# Designing a minibinder against a halobacterial nucleotidyltransferase domain

The target was a nucleotidyltransferase domain-containing protein from Halobacteria, and the sequence used may represent only one domain of it. The binding site ran from the end of a helix, through a short turn and along a strand, with neighbouring loops at its edges. All structures and binding outcomes described here were predicted by computer, and none was measured in an experiment.

Target sequence: MSDDASQGDAADAFADRARAEHGESIRRLVVFGDAVRGDDRGVHTSVEVLLVLEDEADDRELERRLEALAETVGIEHGVVFTVHVLPAERFDARTEHPFVRTALEEGRSYV

Starting binder sequence: SSSEERVKRKMIEELFRLIRRLFDAAGEEDPEIRRLAEELQRLLDSGEATLETLYKLFRKVVRAYREIMEREAQ

This is the structural model for those sequences.
Amino acid sequence: MSDDASQGDAADAFADRARAEHGESIRRLVVFGDAVRGDDRGVHTSVEVLLVLEDEADDRELERRLEALAETVGIEHGVVFTVHVLPAERFDARTEHPFVRTALEEGRSYV
Amino acid sequence: SSSEERVKRKMIEELFRLIRRLFDAAGEEDPEIRRLAEELQRLLDSGEATLETLYKLFRKVVRAYREIMEREAQ
């Protein structure tokens, strides 16, 4: 199975699990980078995820749980996730984060 | 397992790549980034590069990367 197919399966699995376990807390879940563009197939080894959390955004416990989930799914699929957590307030303010801009321009939205 | 070994290899590669990008953004003499790079090298040299230790370092490196990128985006 190619790295592209494995990354796509991993992203789907992570999004499904994150929505099932924490869906009420997640405003946006966007997968981007090599898993979406395909330009750098096999060059990068991580699937990048932008997670926008509802107004309780500085909940360290939720962030740890989402990071741990990404680690678990990643090991199951042979994939490394890079998870970027952003509170909804900062996302709504349109702070021009590099990750936000790239995710919105190139990413695939699951939430 | 072979999936775990694949993830370890990919994490080590990604750590080197992200640390390089951190140096490019913050400068070669940045002490915090040097500390992260030294930790990676220490884990590799000592044979202590396990999934647990690599993920612990990976979270620190990703946080540093995100903080630098947020600062540059205004």

The binder, a helical protein of 74 residues, met the target with its first and third helices. On helix 1, Ser3, Val7 and Lys10 gathered around target Gly78, Met11 lay against target Val80, and Glu14 hydrogen-bonded to target Ser46. On helix 3, Leu51 and Tyr55 covered target Ile75, Phe58 and Val62 met target Thr82, and Tyr65 and Met69 reached target Phe99. Binder Arg59 and Arg66 formed salt bridges with target Glu71 and Glu63, respectively.

A script chose the mutations, all of them in the binder. Each mutant was built from the incumbent, meaning the best design so far, and compared with it.

1. A73Y was predicted to be neutral and was not kept. Near the end of helix 3, binder Ala73 had only grazed target His97 and Pro98, whereas the tyrosine rested against Pro98. A larger side chain at this edge of the interface apparently added contact without a net benefit.

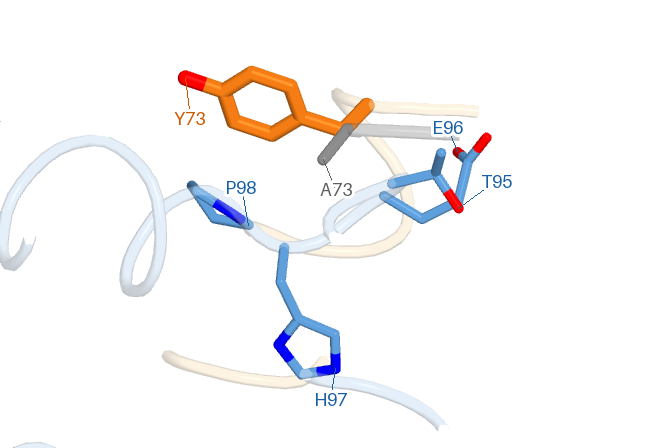
A73Y beside target His97 and Pro98, with the old side chain in gray, the new one in orange and target residues in blue. Here and below, any dashes link polar atoms that lie close in one sampled model; some don't hold up in repeat predictions, and the text doesn't count them.

2. E4I/R66K was predicted to be deleterious, so the starting design stayed. Binder position 4, on helix 1, brushed target Ile75 with either side chain. On helix 3, Arg66 had paired with target Glu63 and leaned on Phe99, while the lysine instead hydrogen-bonded to the backbone of target Val85. The binder shifted, bringing its Arg17 against target Val43 and taking its Tyr65 off Phe99. Losing the arginine's contacts may have mattered, but neither mutation was tested alone.

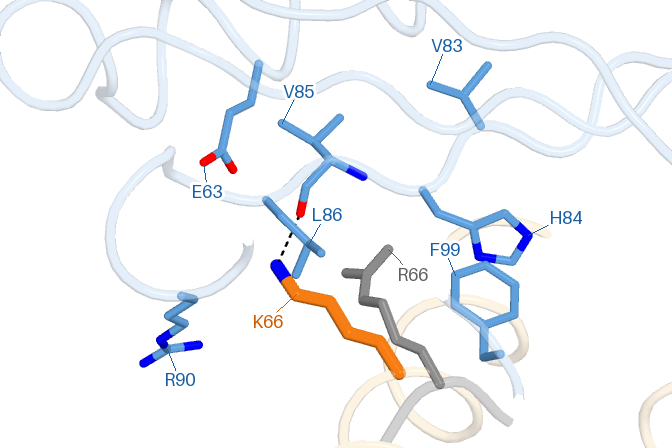
R66K with target Glu63, His84, Val85 and Phe99.

3. For V7I/R66I, the predicted effect was deleterious, and both mutations were dropped. Binder Ile7, on helix 1, kept the valine's contact with target Gly78 and also reached Val79. Binder Ile66 lay against target His84, giving up the arginine's contacts with Glu63 and Phe99. Elsewhere, binder Arg59 gained contact with target Arg64 and Glu67, and binder Arg63 approached the similarly charged target Arg60. The added packing may not have repaid a lost salt bridge and a possible repulsion.

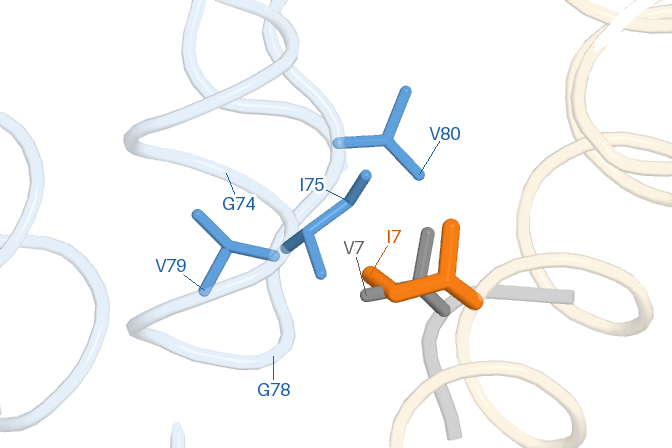
V7I with target Gly78, Val79 and Val80.

4. S3K/R6E was predicted to be beneficial and became the incumbent. At the start of helix 1, binder Ser3 had hydrogen-bonded to the backbone of target Ile75 and Gly78, while the longer lysine lay against target His77. Binder Arg6 had made only light contact with Gly78, and the glutamate replacing it sat near target Asp3. Lost hydrogen bonds and neighbouring negative charges would ordinarily be costs, so the contacts did not readily explain the gain, and neither mutation could be credited separately.

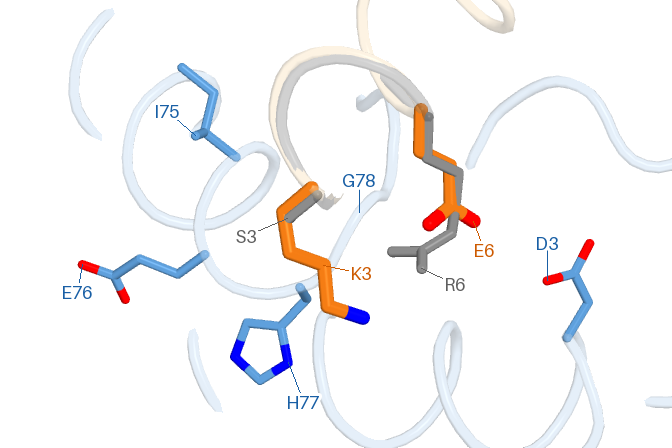
S3K/R6E with target Asp3, Ile75, His77 and Gly78.

5. E14K/Y55F was rejected, with a strongly deleterious predicted effect. In the incumbent, Glu14 on helix 1 lay against target Thr45 and Ser46 and hydrogen-bonded to both, while Tyr55 on helix 3 covered target Glu71 and Ile75. The mutant could not be placed reliably on the target, leaving its contacts unknown. Lysine cannot accept hydrogen bonds as a carboxylate does, which offered one explanation, though removing the tyrosine hydroxyl could also have contributed.

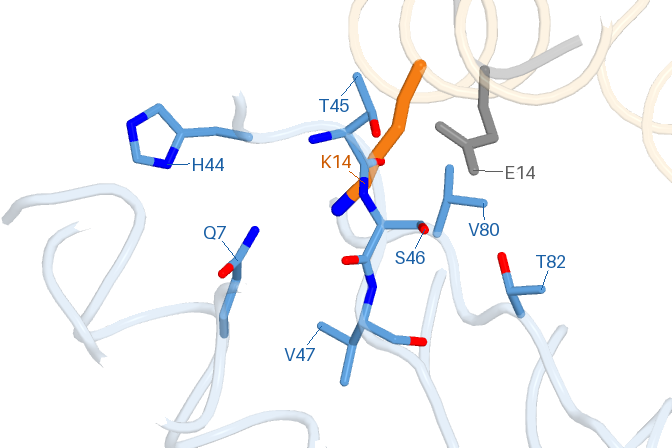
E14K laid onto the earlier design's pose, with target Thr45, Ser46 and Thr82.

6. E4R/E14K was predicted to be strongly deleterious and left the incumbent in place. Binder Arg4 lacked even the glutamate's faint contact with target Ile75. Binder Lys14 left target Thr45 and Ser46 to hydrogen-bond with the Gly78 backbone and lie against Val80. The binder moved, setting its Met11 against target Ile75 and Gly78 and its Leu15 against Val80. Its Val7 lost Gly78, and its Lys10 lost a salt bridge to target Asp3. Since the previous mutant also carried E14K, suspicion fell on that charge reversal, although it was not isolated.

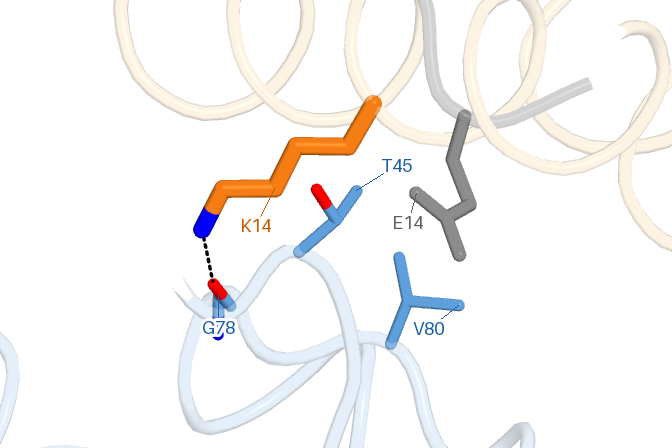
E14K with target Thr45, Gly78 and Val80, the old binder laid onto the new pose.

7. S46T came out neutral in the prediction and was not carried forward. Binder position 46 lay on helix 2, where neither serine nor threonine made lasting contact with the target. Binder Lys3 picked up contact with target Gly78, to no evident advantage. The result was consistent with a conservative change away from the binding face.

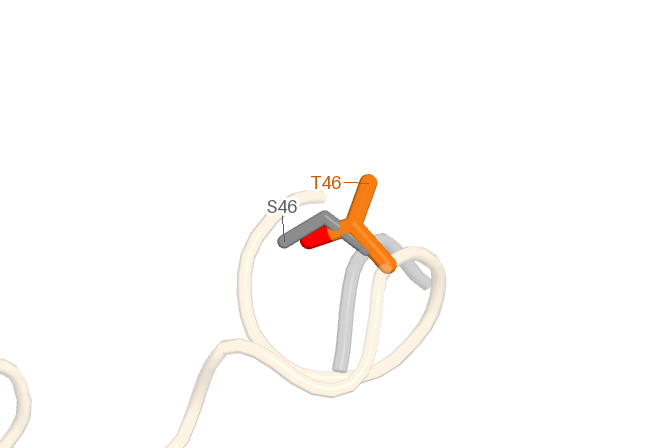
S46T on the binder, with no target residue close enough to draw.

8. Y55N/M69F had a deleterious predicted effect and was discarded. On helix 3, the short Asn55 still touched target Glu71 but no longer covered Ile75. Farther along, Phe69 exchanged the methionine's contacts with target Pro98 and Phe99 for Leu86, Arg94, His97 and Val100. Binder Arg17 and Arg21 gained salt bridges to target Glu48, but binder Glu14 also approached that acid, and binder Val62 left target Thr82. Uncovering hydrophobic Ile75 was a plausible cost, though either mutation could have been responsible.

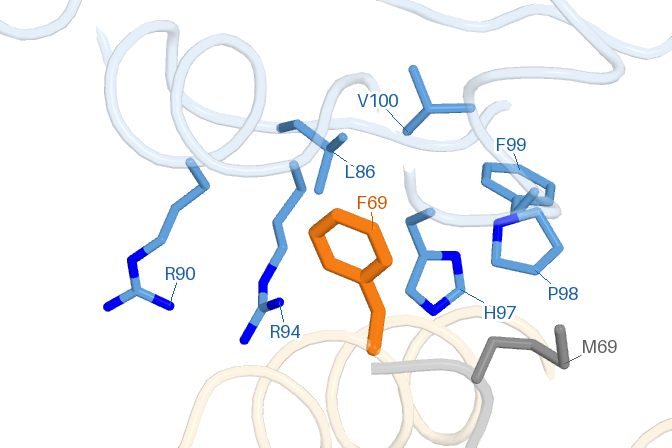
M69F among target Leu86, Arg94, His97, Pro98, Phe99 and Val100.

9. Y55F on its own was predicted to be deleterious, so the tyrosine stayed. Binder Phe55 still lay against target Glu71 and Ile75 and additionally reached Val80, but the binder changed position. Its Met11 moved onto target Ile75 and Gly78 and its Glu14 onto Val80, while its Val7 lost Gly78 and its Lys10 lost Asp3. No hydrogen bond from Tyr55 to the target had been seen. The hydroxyl may instead have suited the polar surroundings of Glu71 and kept the ring from sliding toward more hydrophobic surface.

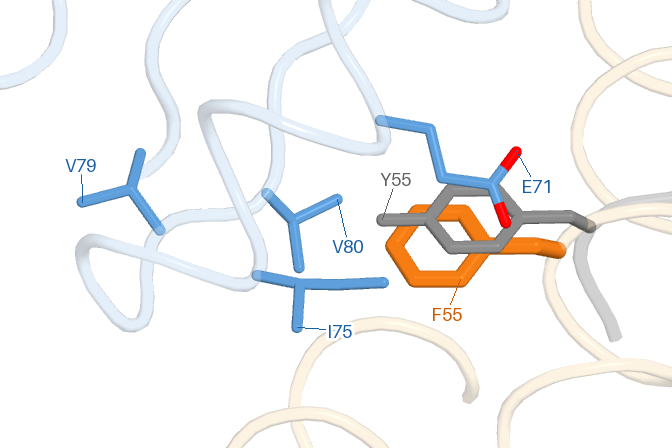
Y55F with target Glu71, Ile75, Val79 and Val80.

10. The prediction for Y55F/A73V was deleterious, and the incumbent stood. Binder Val73 added target Pro98 to the His97 contact that alanine made in the incumbent. Binder Phe55 again reached target Val80, accompanied by the same rearrangement along helix 1. The resemblance to Y55F alone suggested that position 55 drove the loss and that extra packing at the helix end could not offset it.

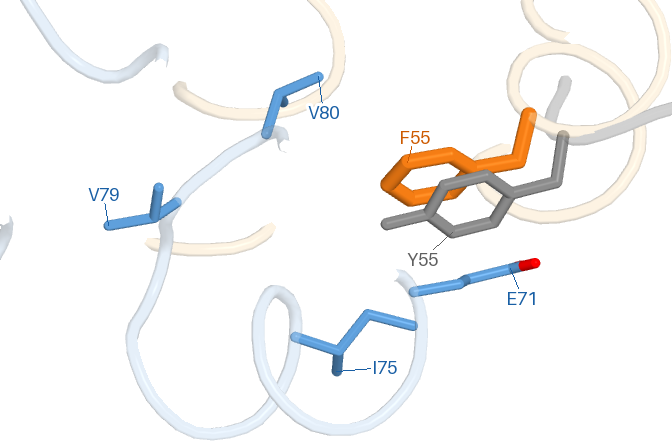
Y55F in the Y55F/A73V mutant, with target Glu71, Ile75 and Val80.

11. Y55F/M69L was also predicted to be deleterious and was set aside. Binder Met69 had rested on target Pro98 and Phe99, whereas the shorter, branched leucine only skimmed Phe99. Binder Phe55 once more extended to target Val80, and helix 1 shifted as before. Because Y55F alone produced a similar outcome, any separate cost of the leucine remained uncertain.

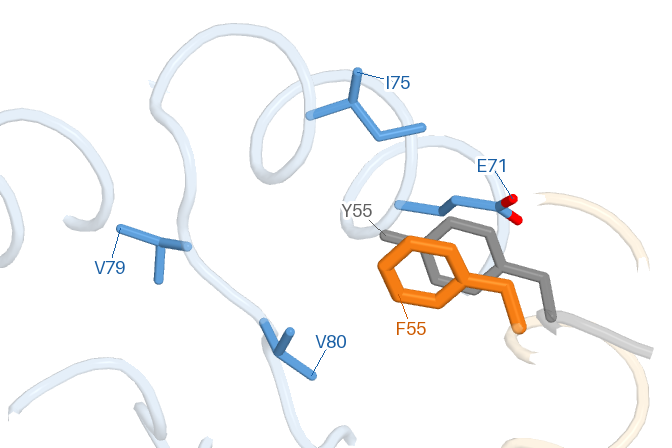
Y55F in the Y55F/M69L mutant, with target Glu71, Ile75 and Val80.

12. L51V/Y55K was strongly deleterious in the prediction and was not adopted. Binder Leu51 and Tyr55, a turn apart on helix 3, had jointly covered target Ile75. No dependable bound arrangement emerged for the mutant. Although lysine could in principle pair with target Glu71, shortening one side chain and replacing its aromatic neighbour with a charge probably removed too much hydrophobic cover.

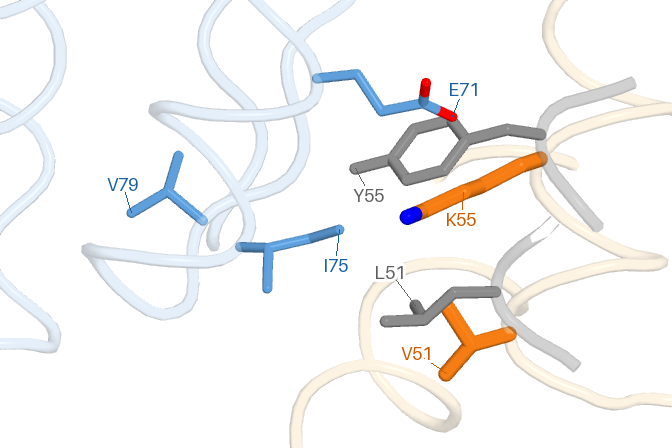
L51V/Y55K with target Glu71, Ile75 and Val79.

13. E14R alone was predicted to be strongly deleterious, and the glutamate was retained. Binder Glu14 had hydrogen-bonded to target Thr45 and Ser46, but with arginine there the binder had no trustworthy placement. This single mutation showed how sensitive the position was. Together with both E14K mutants, it suggested that this hydroxyl-bearing target loop needed a hydrogen-bond acceptor and accommodated long, positive side chains poorly.

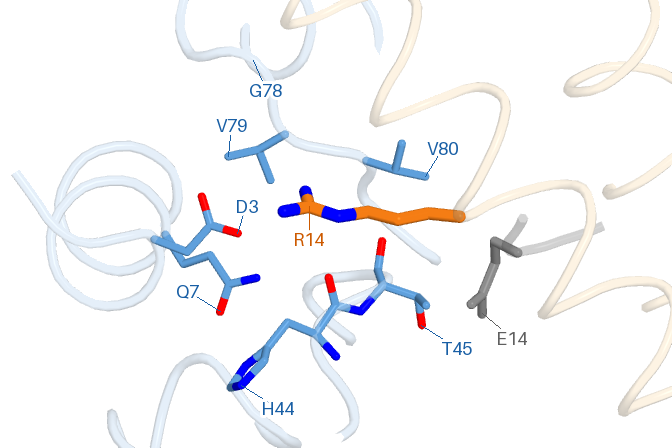
E14R laid onto the earlier design's pose, with target His44, Thr45, Gly78 and Val80.

14. R66D, predicted to be beneficial, joined S3K/R6E in the incumbent. By this stage binder Arg66 no longer had its original salt bridge and only brushed target His84 and Val85. Aspartate sat against His84 and hydrogen-bonded to it, plausibly because a short carboxylate suited the nearby imidazole. Hydrogen bonds also appeared between binder Lys3 and the target Glu76 backbone, and between the binder Glu70 backbone and target His97. The gain came despite binder Lys10 losing target Asp3 and binder Tyr65 losing target Phe99. The lysine and isoleucine tried earlier could not have accepted the His84 bond, although both came with other mutations.

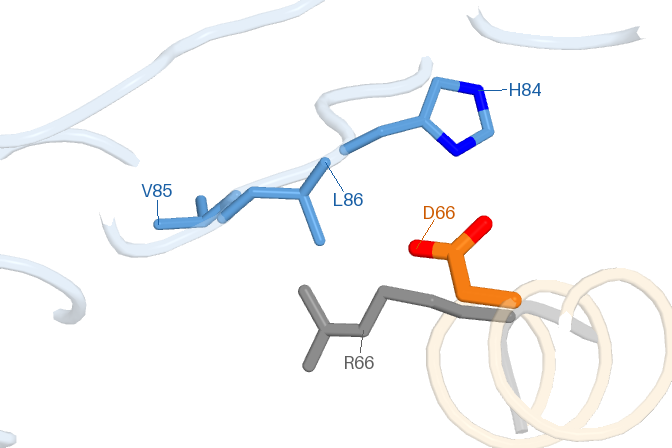
R66D with target His84, Val85 and Leu86.

15. With E28P, the predicted effect was neutral, leaving the incumbent unchanged. Binder position 28 lay in a loop and had no persistent target contact before or after, and the loop apparently tolerated proline's restricted backbone. Binder Arg63 was no longer near target Arg60, but separating those like charges brought no clear gain.

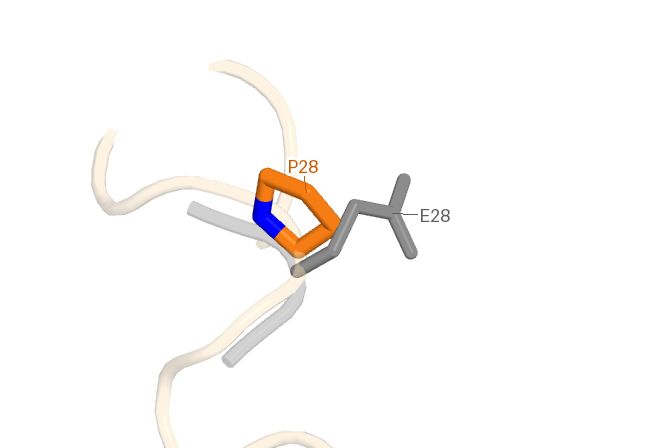
E28P on the binder, with no target residue near enough to show.

16. K56P/F58H was predicted to be beneficial, and both mutations were kept. In helix 3, binder Phe58 had lain against target Val80 and Thr82. Histidine gave up Val80 but stayed against Thr82 and hydrogen-bonded to it, and binder Glu14 gained a hydrogen bond to the same threonine. A polar ring plausibly suited that hydroxyl better than a phenyl ring did. Neither lysine nor proline at binder position 56 steadily touched the target, but proline can bend a helix, so the gain could not be assigned to F58H alone.

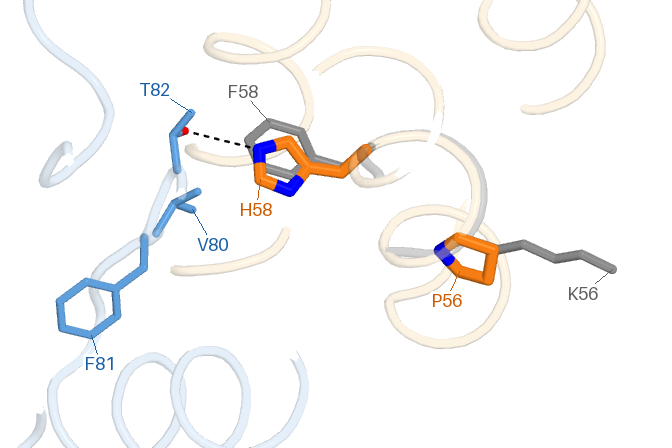
K56P/F58H with target Val80, Phe81 and Thr82.

The best design overall carried S3K/R6E/K56P/F58H/R66D. It was predicted to be a large improvement on the starting binder, and its interface was modelled with confidence.

Final binder sequence: SSKEEEVKRKMIEELFRLIRRLFDAAGEEDPEIRRLAEELQRLLDSGEATLETLYPLHRKVVRAYDEIMEREAQ

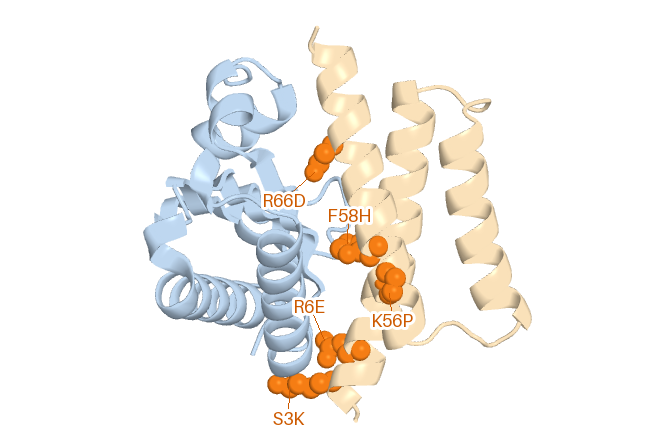
The whole final complex, with the target in pale blue, the binder in pale orange and side chains that differ from the start as orange spheres.

The predictions favored a binder that combined hydrophobic cover of the target's helix end and turn with polar partners along its strand. On the polar side, they favored glutamate at binder position 14 for target Thr45, Ser46 and Thr82, and a short acid at position 66 for target His84. A hydrogen-bonding histidine at binder position 58 also appeared to suit Thr82, though it was tested only with Pro56. On the hydrophobic side, binder Val7, Met11 and Leu51 covered target Gly78, Val80 and Ile75, with tyrosine preferred at position 55 beside target Glu71. Binder Lys3 and Glu6 were favored as a pair. Salt bridges from binder Arg17, Arg59, Arg63 and Glu70 to target Glu48, Glu71, Glu67 and Arg90, respectively, added to the modelled interface but were never probed by mutation.

The predictions argued against a positive side chain at binder position 14, removal of the Tyr55 hydroxyl, and loss of the hydrophobic cover over target Ile75. Extra bulk at binder position 73 and the changes at positions 28 and 46 offered no predicted advantage. Matching the target's hydrogen-bonding groups while preserving the binder's position appeared to matter more than simply adding contact.